# Designing a minibinder for a DUF1579 domain-containing protein from Alphaproteobacteria

Target sequence: MALYRTFAGIAACLMMAGQFVIAPAHAQSPAPSSPPPPCQSEAFNQFDFWLGTWEVETVTGQTAGENVIQKVEGDCLIKESWTNTAGGTGQSMNFYNPVTDEWRQVWVSAGSIIDYTGGLTESGSMKLEGTITYTGNATSFPFTGEWTPNDDGTVTQHFEQYDPETEEWKAWFTGIYKKKSVKL

Starting binder: DEDEEDEDEEDEDREPATLEQYEKAREILAELDEDDEEQAYYFMMIQQVQGNRRHQRKLIRTLRKRFGDSEGFEELLKILREMFGDDEELFGED

Folding the sequences together gives this model.
């Protein structure tokens, strides 16, 4: 609570010297020790159950596509690369923001953009809420996604879209993620 | 000979799919298939092939294989022609 006061209480001298002092001396100084790797607190790992190369099926077992989920940018970003059975694709970027204490996903594909935020539920699923935008006619709707890690190592992904005309949330897609067999 | 319904000549070459077209496609899928999740699967594919004719062709082939003998398949093709563009290369059978 007193953090800004510590800057303010002493920073009167700061205006004379600190902020405009020559060259970020700290950038030129040797680090006393290696800085901690970025993105390593436990919160950055909350979505790791989604990492992998997955075959995604509907609840009836029909193949929906393949999803490759990789942790990149020094573990600061989870990248999704989706391909459906017709060859259509989409991508997302997923990241934890330590300032807001939230996860955010931005999904982009031909036809739609989804941008939503959230975090882990008490039951251990990742739930995001925001909007889907249909780029063809520039409309948008409230949209949710929930990823649930299952005990057998699969992941259930469930999407819903709010329909303002009926005032109901409607299922949009449910996928069951199964790890692809790796040929060795 | 058909004019493209609601096609906006001033926008782009792409024939933008409208919300009504997406909702109609989902309604038709619900009549073709009792499984809500399979309906959603095909609906997701329709969105993900926008803007790519080769992928649209594969999707139409997949739908014809799955639903081609079903009553209502012609209505599905009609809405897809509105969404993807009425193109013989997409909807022709070889």
């Amino acid at each position: 609570m007193a953090l800004y006061r510590t800057f303010a209480g002493i920073a009167a001298c700061l205006m004379m010297a600190g902020q405009f002092v020559i060259a970020p001396a700290h950038a030129q100084s040797p680090a006393p020790s290696s800085p901690p790797p970025p993105c390593q607190s436990e919160a950055f790992n909350q979505f790791d159950f989604w990492l992998g190369t997955w075959e995604v099926e509907t609840v009836t077992g029909q193949t929906a596509g393949e999803n490759v989920i990789q942790k990149v940018e020094g573990d600061c970003l989870i990248k999704e690369s989706w391909t459906n059975t017709a060859g259509g694709t989409g991508q997302s970027m997923n990241f934890y923001n330590p300032v807001t204490d939230e996860w955010r996903q931005v999904w982009v594909s031909a036809g739609s953009i989804i941008d939503y935020t959230g975090g882990l539920t008490e039951s251990g699923s990742m739930k995001l809420e925001g909007t889907i935008t249909y780029t063809g006619n520039a409309t948008s709707f409230p949209f949710t996604g929930e990823w649930t890690p299952n005990d057998d190592g699969t992941v259930t992904q469930h999407f819903e879209q709010y329909d303002p005309e009926t005032e109901e949330w409607k299922a949009w897609f449910t996928g069951i993620y199964k790890k692809k067999s790796v040929k060795l | 000979d058909e004019d493209e319904e609601d096609e906006d000549e001033e926008d782009e070459d792409r024939e933008p799919a409208t919300l009504e077209q997406y909702e109609k496609a989902r309604e038709i899928l619900a009549e073709l298939d009792e499984d809500d999740e399979e309906q959603a699967y095909y609906f997701m594919m329709i969105q993900q092939v926008q803007g790519n004719r080769r992928h649209q062709r594969k999707l139409i082939r997949t739908l014809r294989k799955r639903f081609g003998d079903s009553e209502g398949f012609e209505e599905l093709l009609k809405i897809l022609r509105e969404m993807f563009g009425d193109d013989e290369e997409l909807f022709g059978e070889d």

Every structure and effect described here comes from comparing computer predictions, not from measurement.

## Variant 1

Problem: This variant has glutamine in place of Thr62, in the binder's fourth helix. The starting design, our baseline, cannot be placed reliably on the target, so the threonine's contacts are unknown. Is predicted binding diminished?

Solution: No, it is predicted to be enhanced, and this becomes the baseline. The glutamine rests against target Thr85 and hydrogen-bonds to its backbone and side chain. Its longer reach probably supplies an anchor.

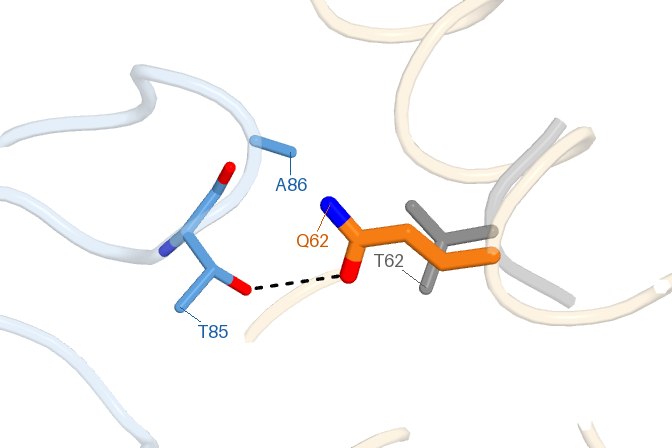
Glutamine in place of Thr62 near target Thr85 and Ala86, with old side chains gray, new ones orange and target residues blue. These views use one predicted model apiece and draw its polar contacts as dashes; only those that persist from model to model count as bonds in the text.

## Variant 2

Problem: The binder takes tryptophan in place of Glu38, phenylalanine in place of Ala40 and leucine in place of Met44. In a loop, Glu38 grazes target Gln62 and Ala40 meets target Trp172. Met44, in the third helix, lies against target Trp172 and Phe173. Is this a stronger predicted binder than the baseline?

Solution: No, it is about equivalent, and the baseline stays. The tryptophan meets target Thr58 and Gln62, while the phenylalanine and leucine both touch Trp172. Position 44 loses Phe173, and binder Arg26 loses its hydrogen bond to target Ala171, so gains and losses may cancel.

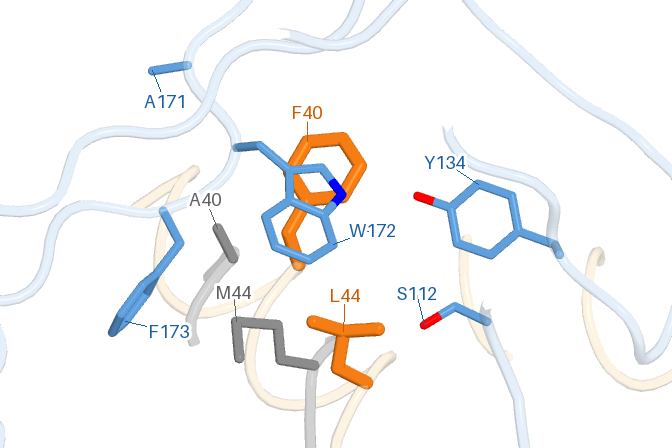
Leucine in place of Met44 and phenylalanine in place of Ala40, near target Tyr134, Trp172 and Phe173.

## Variant 3

Problem: The binder has glycine in place of Ala40, the loop residue resting on target Trp172. Does this improve predicted binding?

Solution: It appears so, and the glycine is kept. The binder repositions, and Gly40 forms a backbone-to-backbone hydrogen bond with Trp172. Binder Tyr22 gains target Asn137, although Leu19 loses target Thr139 and Phe141. Having no side chain may let the loop approach more closely.

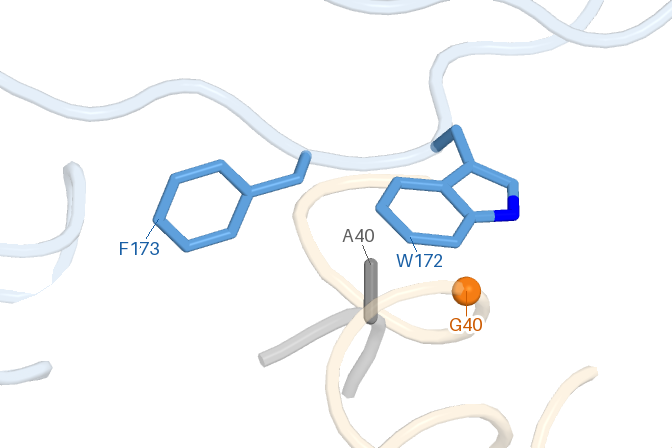
Glycine in place of Ala40, near target Trp172 and Phe173.

## Variant 4

Problem: The binder has aspartate in place of Glu37, a loop residue brushing target Val59, Trp172, Phe173 and Thr174. Is it predicted to bind more strongly than the baseline, or more weakly?

Solution: Neither; it is about equivalent and is set aside. The aspartate meets target Ala171 and makes a backbone-to-backbone hydrogen bond with Phe173. These contacts evidently add little.

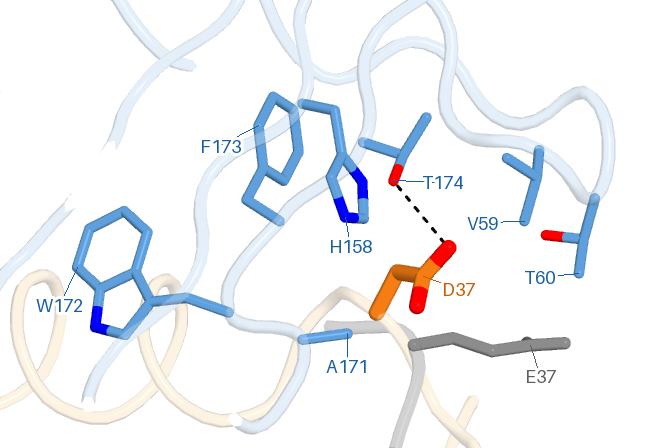
Aspartate in place of Glu37, near target Val59, Ala171, Trp172 and Phe173.

## Variant 5

Problem: The binder has proline in place of Glu15, a loop residue with no lasting target contact. Is predicted binding diminished?

Solution: No, it is essentially undiminished, and the baseline stands. The proline also stays clear of the target, so stiffening the chain here probably matters little.

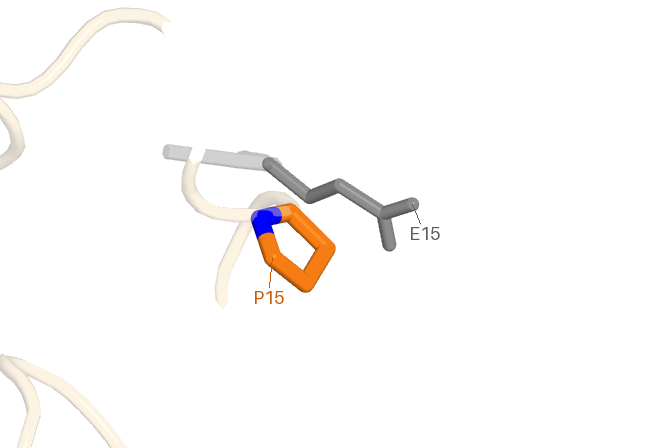
Proline in place of Glu15, with no target residue close enough to draw.

## Variant 6

Problem: The binder has proline in place of Glu34, another loop residue without a persistent target partner. Is this a stronger predicted binder than the baseline?

Solution: No, it is comparable and is not kept. The proline finds no partner either, though binder Glu37 gains a backbone hydrogen bond with target Phe173. This version of the loop seems to tolerate the restraint.

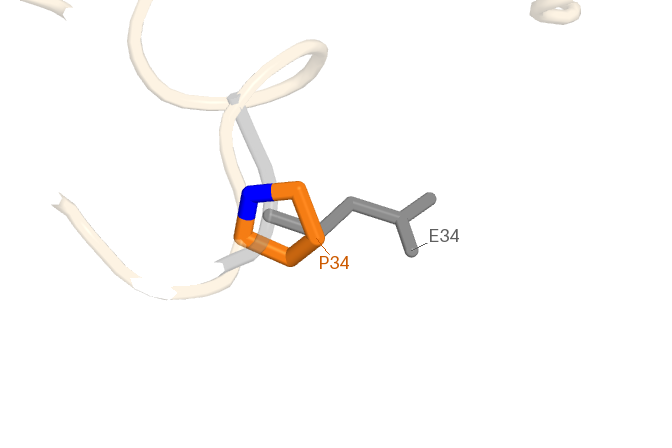
Proline in place of Glu34, with no target residue close enough to draw.

## Variant 7

Problem: The binder takes aspartate in place of Glu37, leucine in place of Tyr41 and glutamate in place of Met45. Glu37 brushes target Val59 and the stretch from Trp172 to Thr174. In the third helix, Tyr41 lies against target Ala64 and Phe173 and hydrogen-bonds to Ala64's backbone, while Met45 skims target Asn84 and Ala86. Is predicted binding improved?

Solution: It appears so, and all three carry forward. The binder settles differently: Leu41 nestles against target Thr58, Gln62 and Ala64, Glu45 meets Asn84 and hydrogen-bonds to Thr85, and Asp37 grazes Val59 and Thr60. Binder Leu19 regains target Phe141, and Tyr22 trades Asn137 for Tyr134. A compact leucine and a polar partner for Thr85 plausibly fit better, but the credit cannot be divided.

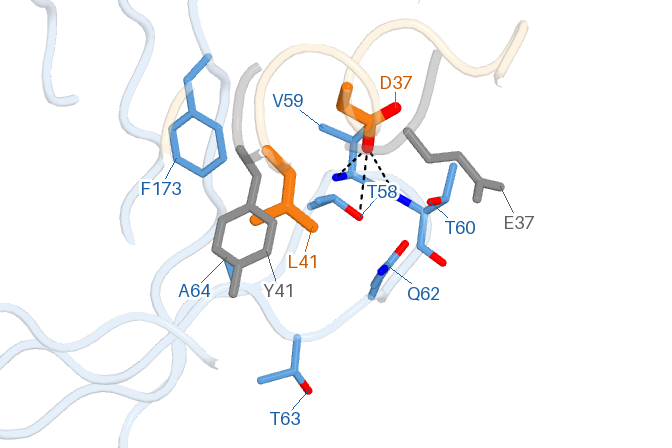
Leucine in place of Tyr41 and aspartate in place of Glu37, near target Thr58, Val59, Gln62 and Ala64, with the old binder overlaid on the new pose.

## Variant 8

Problem: The binder has arginine in place of Lys58, which reaches from the fourth helix to touch target Ala86 and hydrogen-bond to Thr85's backbone. Is predicted binding stronger than the baseline's, or weaker?

Solution: Neither, so lysine stays. Arginine keeps the Ala86 contact but drops the hydrogen bond, suggesting that this bond is dispensable.

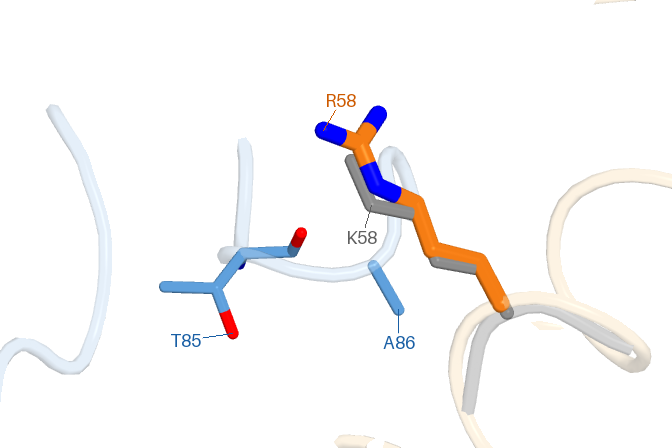
Arginine in place of Lys58, near target Thr85 and Ala86.

## Variant 9

Problem: The binder has aspartate in place of Gln21, which sits early in the second helix without consistently touching the target. Is predicted binding diminished?

Solution: No, it is predicted to be enhanced, giving a new baseline. Asp21 makes no contact itself. Binder Tyr22, Leu41 and Gln48 gain target Asn137, Phe173 and Trp82 respectively, while Pro16, Arg26 and Met44 lose contacts. Negative charge can stabilize the start of a helix, but the cause here is uncertain.

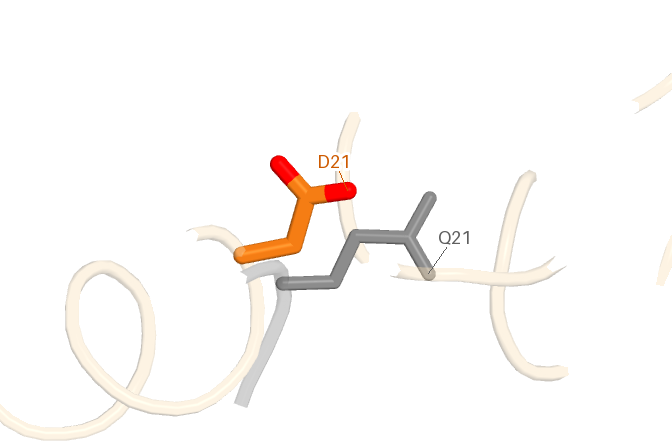
Aspartate in place of Gln21, with no target residue close enough to draw.

## Variant 10

Problem: The current baseline receives proline in place of Glu34, a loop residue that still has no regular target contact. Is this a stronger predicted binder?

Solution: No, it is predicted to be far weaker and is dropped. The proline stays off the target, yet binder Tyr22 loses target Tyr134, Leu41 loses target Gln62, and Glu45 loses its bond to Thr85, although binder Gln62 gains one. The same substitution was neutral in variant 6, so the since-altered binder may need more freedom in this loop.

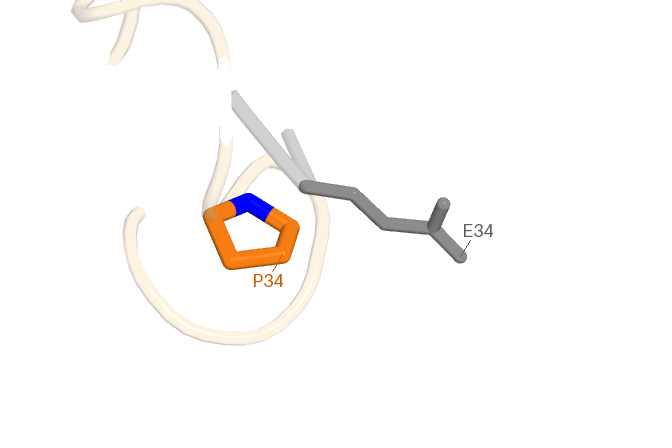
Proline in place of Glu34, with the old binder overlaid on the new pose and no target residue close enough to draw.

## Variant 11

Problem: The binder has asparagine in place of Asp37, a loop residue lying against target Val59. Does this improve predicted binding?

Solution: It appears not; little changes, and aspartate stays. Asparagine only brushes Val59, so neither the charge nor the closer contact seems essential.

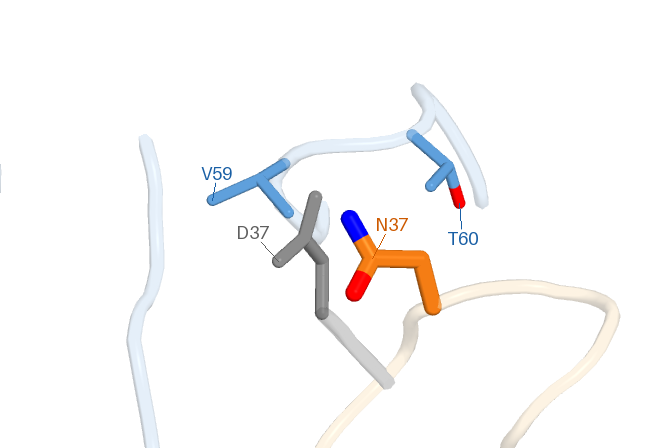
Asparagine in place of Asp37, near target Val59 and Thr60.

## Variant 12

Problem: The binder has lysine in place of Arg66, a fourth-helix residue grazing target Gln62. Which better describes it, a stronger predicted binder or a weaker one?

Solution: Neither, and the baseline is unchanged. Lysine hydrogen-bonds to target Gln62, but such a bond at the interface's edge may merely replace one with water.

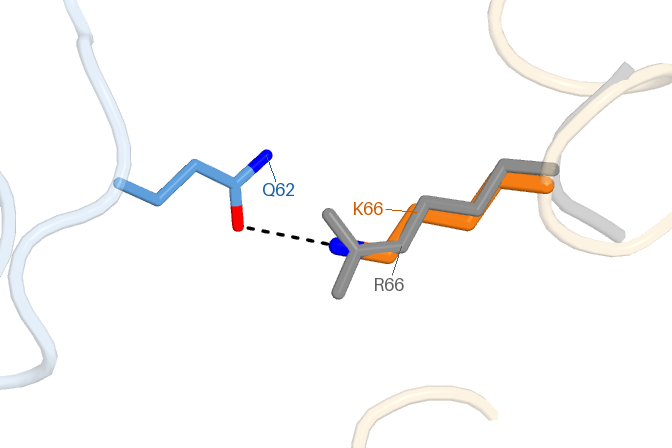
Lysine in place of Arg66, near target Gln62.

## Variant 13

Problem: The binder takes glutamine in place of Glu45, proline in place of Gly51 and alanine in place of Leu59. Glu45 touches target Asn84 and hydrogen-bonds to Thr85. Gly51, in a loop, skims target Ala110, and Leu59, in the fourth helix, skims Ala86. Is predicted binding diminished?

Solution: Yes, greatly, and none is kept. Gln45 still bonds to Thr85 but trades Asn84 for Ala86, Pro51 loses touch with the target, and Ala59 still skims Ala86. Despite gains elsewhere, binder Gln48 loses target Trp82 and Trp107, and Leu41 loses Phe173. Proline may distort the turn, or alanine loosen the fold, but no substitution can be singled out.

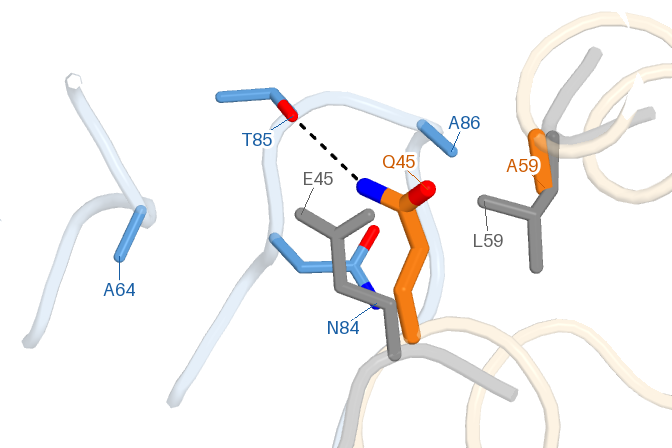
Glutamine in place of Glu45 and alanine in place of Leu59, near target Asn84, Thr85 and Ala86.

## Variant 14

Problem: The binder has glutamine in place of Val49, a third-helix residue lightly touching target Asn84, Ala86 and Gly88. Is this a stronger predicted binder than the baseline?

Solution: No, it is weaker, so valine stays. The glutamine hydrogen-bonds to Asn84, but binder Gln47 and Gln48 lose their packing with target Gly111 and Gly88. The longer side chain probably disturbs its neighbors' close fit.

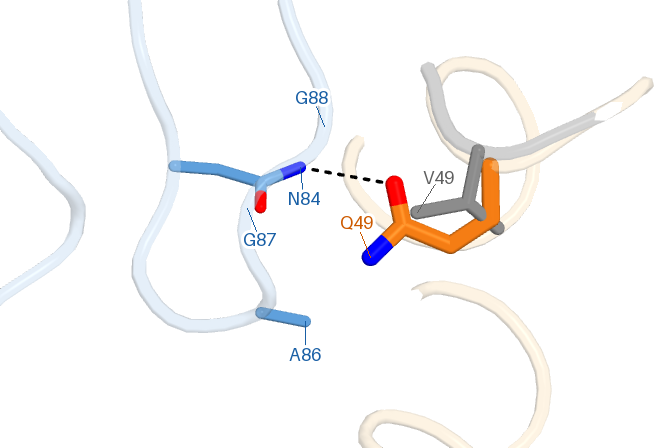
Glutamine in place of Val49, near target Asn84, Ala86, Gly87 and Gly88.

## Variant 15

Problem: The binder has valine in place of Glu38, a loop residue brushing target Thr60 and Gln62. Is predicted binding improved?

Solution: It appears not; the result is similar, and glutamate stays. Valine grazes target Gln62, while binder Asp37 gains hydrogen bonds to target Thr58 and Val59. As in variant 4, extra bonds from this loop seem to count for little.

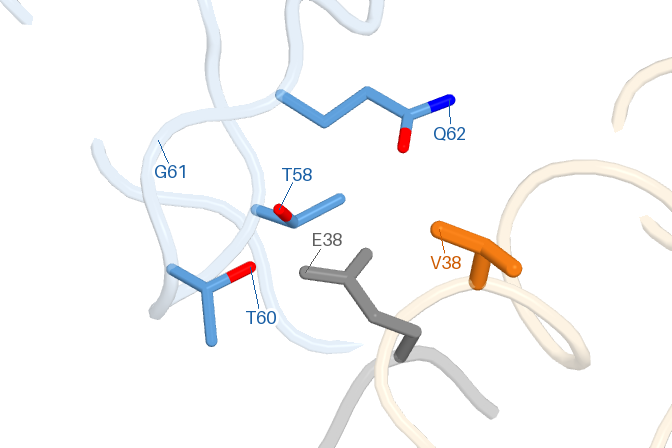
Valine in place of Glu38, near target Thr58, Thr60 and Gln62.

## Variant 16

Problem: The binder has leucine in place of its own Gln62, which hydrogen-bonds to the backbone of target Thr85. Is predicted binding stronger than the baseline's, or weaker?

Solution: Weaker, so glutamine stays. Leucine's side chain cannot hydrogen-bond and only grazes Thr85. The binder moves, with Leu19 and Tyr22 exchanging target Phe141 and Tyr134 for Asn137 and Gly136. Since threonine also fared worse, this position probably needs both reach and polarity.

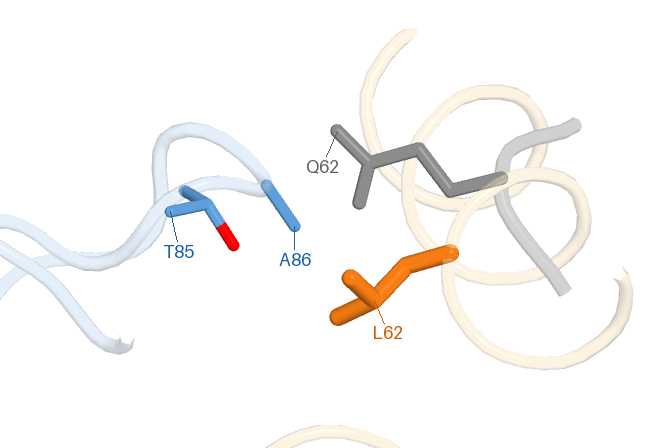
Leucine in place of binder Gln62, near target Thr85 and Ala86.

## The best design

Variant 9 is best overall, carrying Asp21, Asp37, Gly40, Leu41, Glu45 and Gln62. It is predicted to bind far better than the start, with a confidently modelled interface.

Final binder: DEDEEDEDEEDEDREPATLEDYEKAREILAELDEDDDEQGLYFMEIQQVQGNRRHQRKLIRQLRKRFGDSEGFEELLKILREMFGDDEELFGED

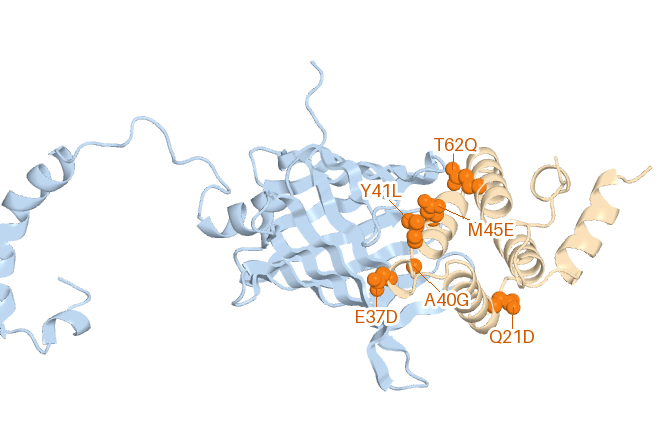
The whole final complex, with the target pale blue, the binder pale orange and side chains that differ from the start as orange spheres.

## What this target wants

The predictions favor polar partners for the target's loop around Thr85. Glutamine at binder position 62 has the clearest support, joined by Glu45, Lys58 (where arginine also serves) and His55, which bonds to target Gly87.

They also favor hydrophobic side chains over the target's aromatics: binder Leu41, Phe43 and Met44 cover Tyr134, Trp172 and Phe173, while Leu19 and Tyr22 meet Phe141 and Tyr134. Binder Gln48 reaches target Trp82, Asn84 and Trp107, and Gln47 bonds to Gly111. Most of these positions were never varied alone, so their preferences are inferred from the model.

Glycine is favored at binder position 40 and aspartate at 21, while 15, 37, 38 and 66 tolerate the substitutions tried. The predictions argue against leucine at 62, glutamine at 49, proline at 34 in the final design, and the combination of Gln45, Pro51 and Ala59. An added hydrogen bond does not by itself predict stronger binding, especially when neighboring contacts are lost.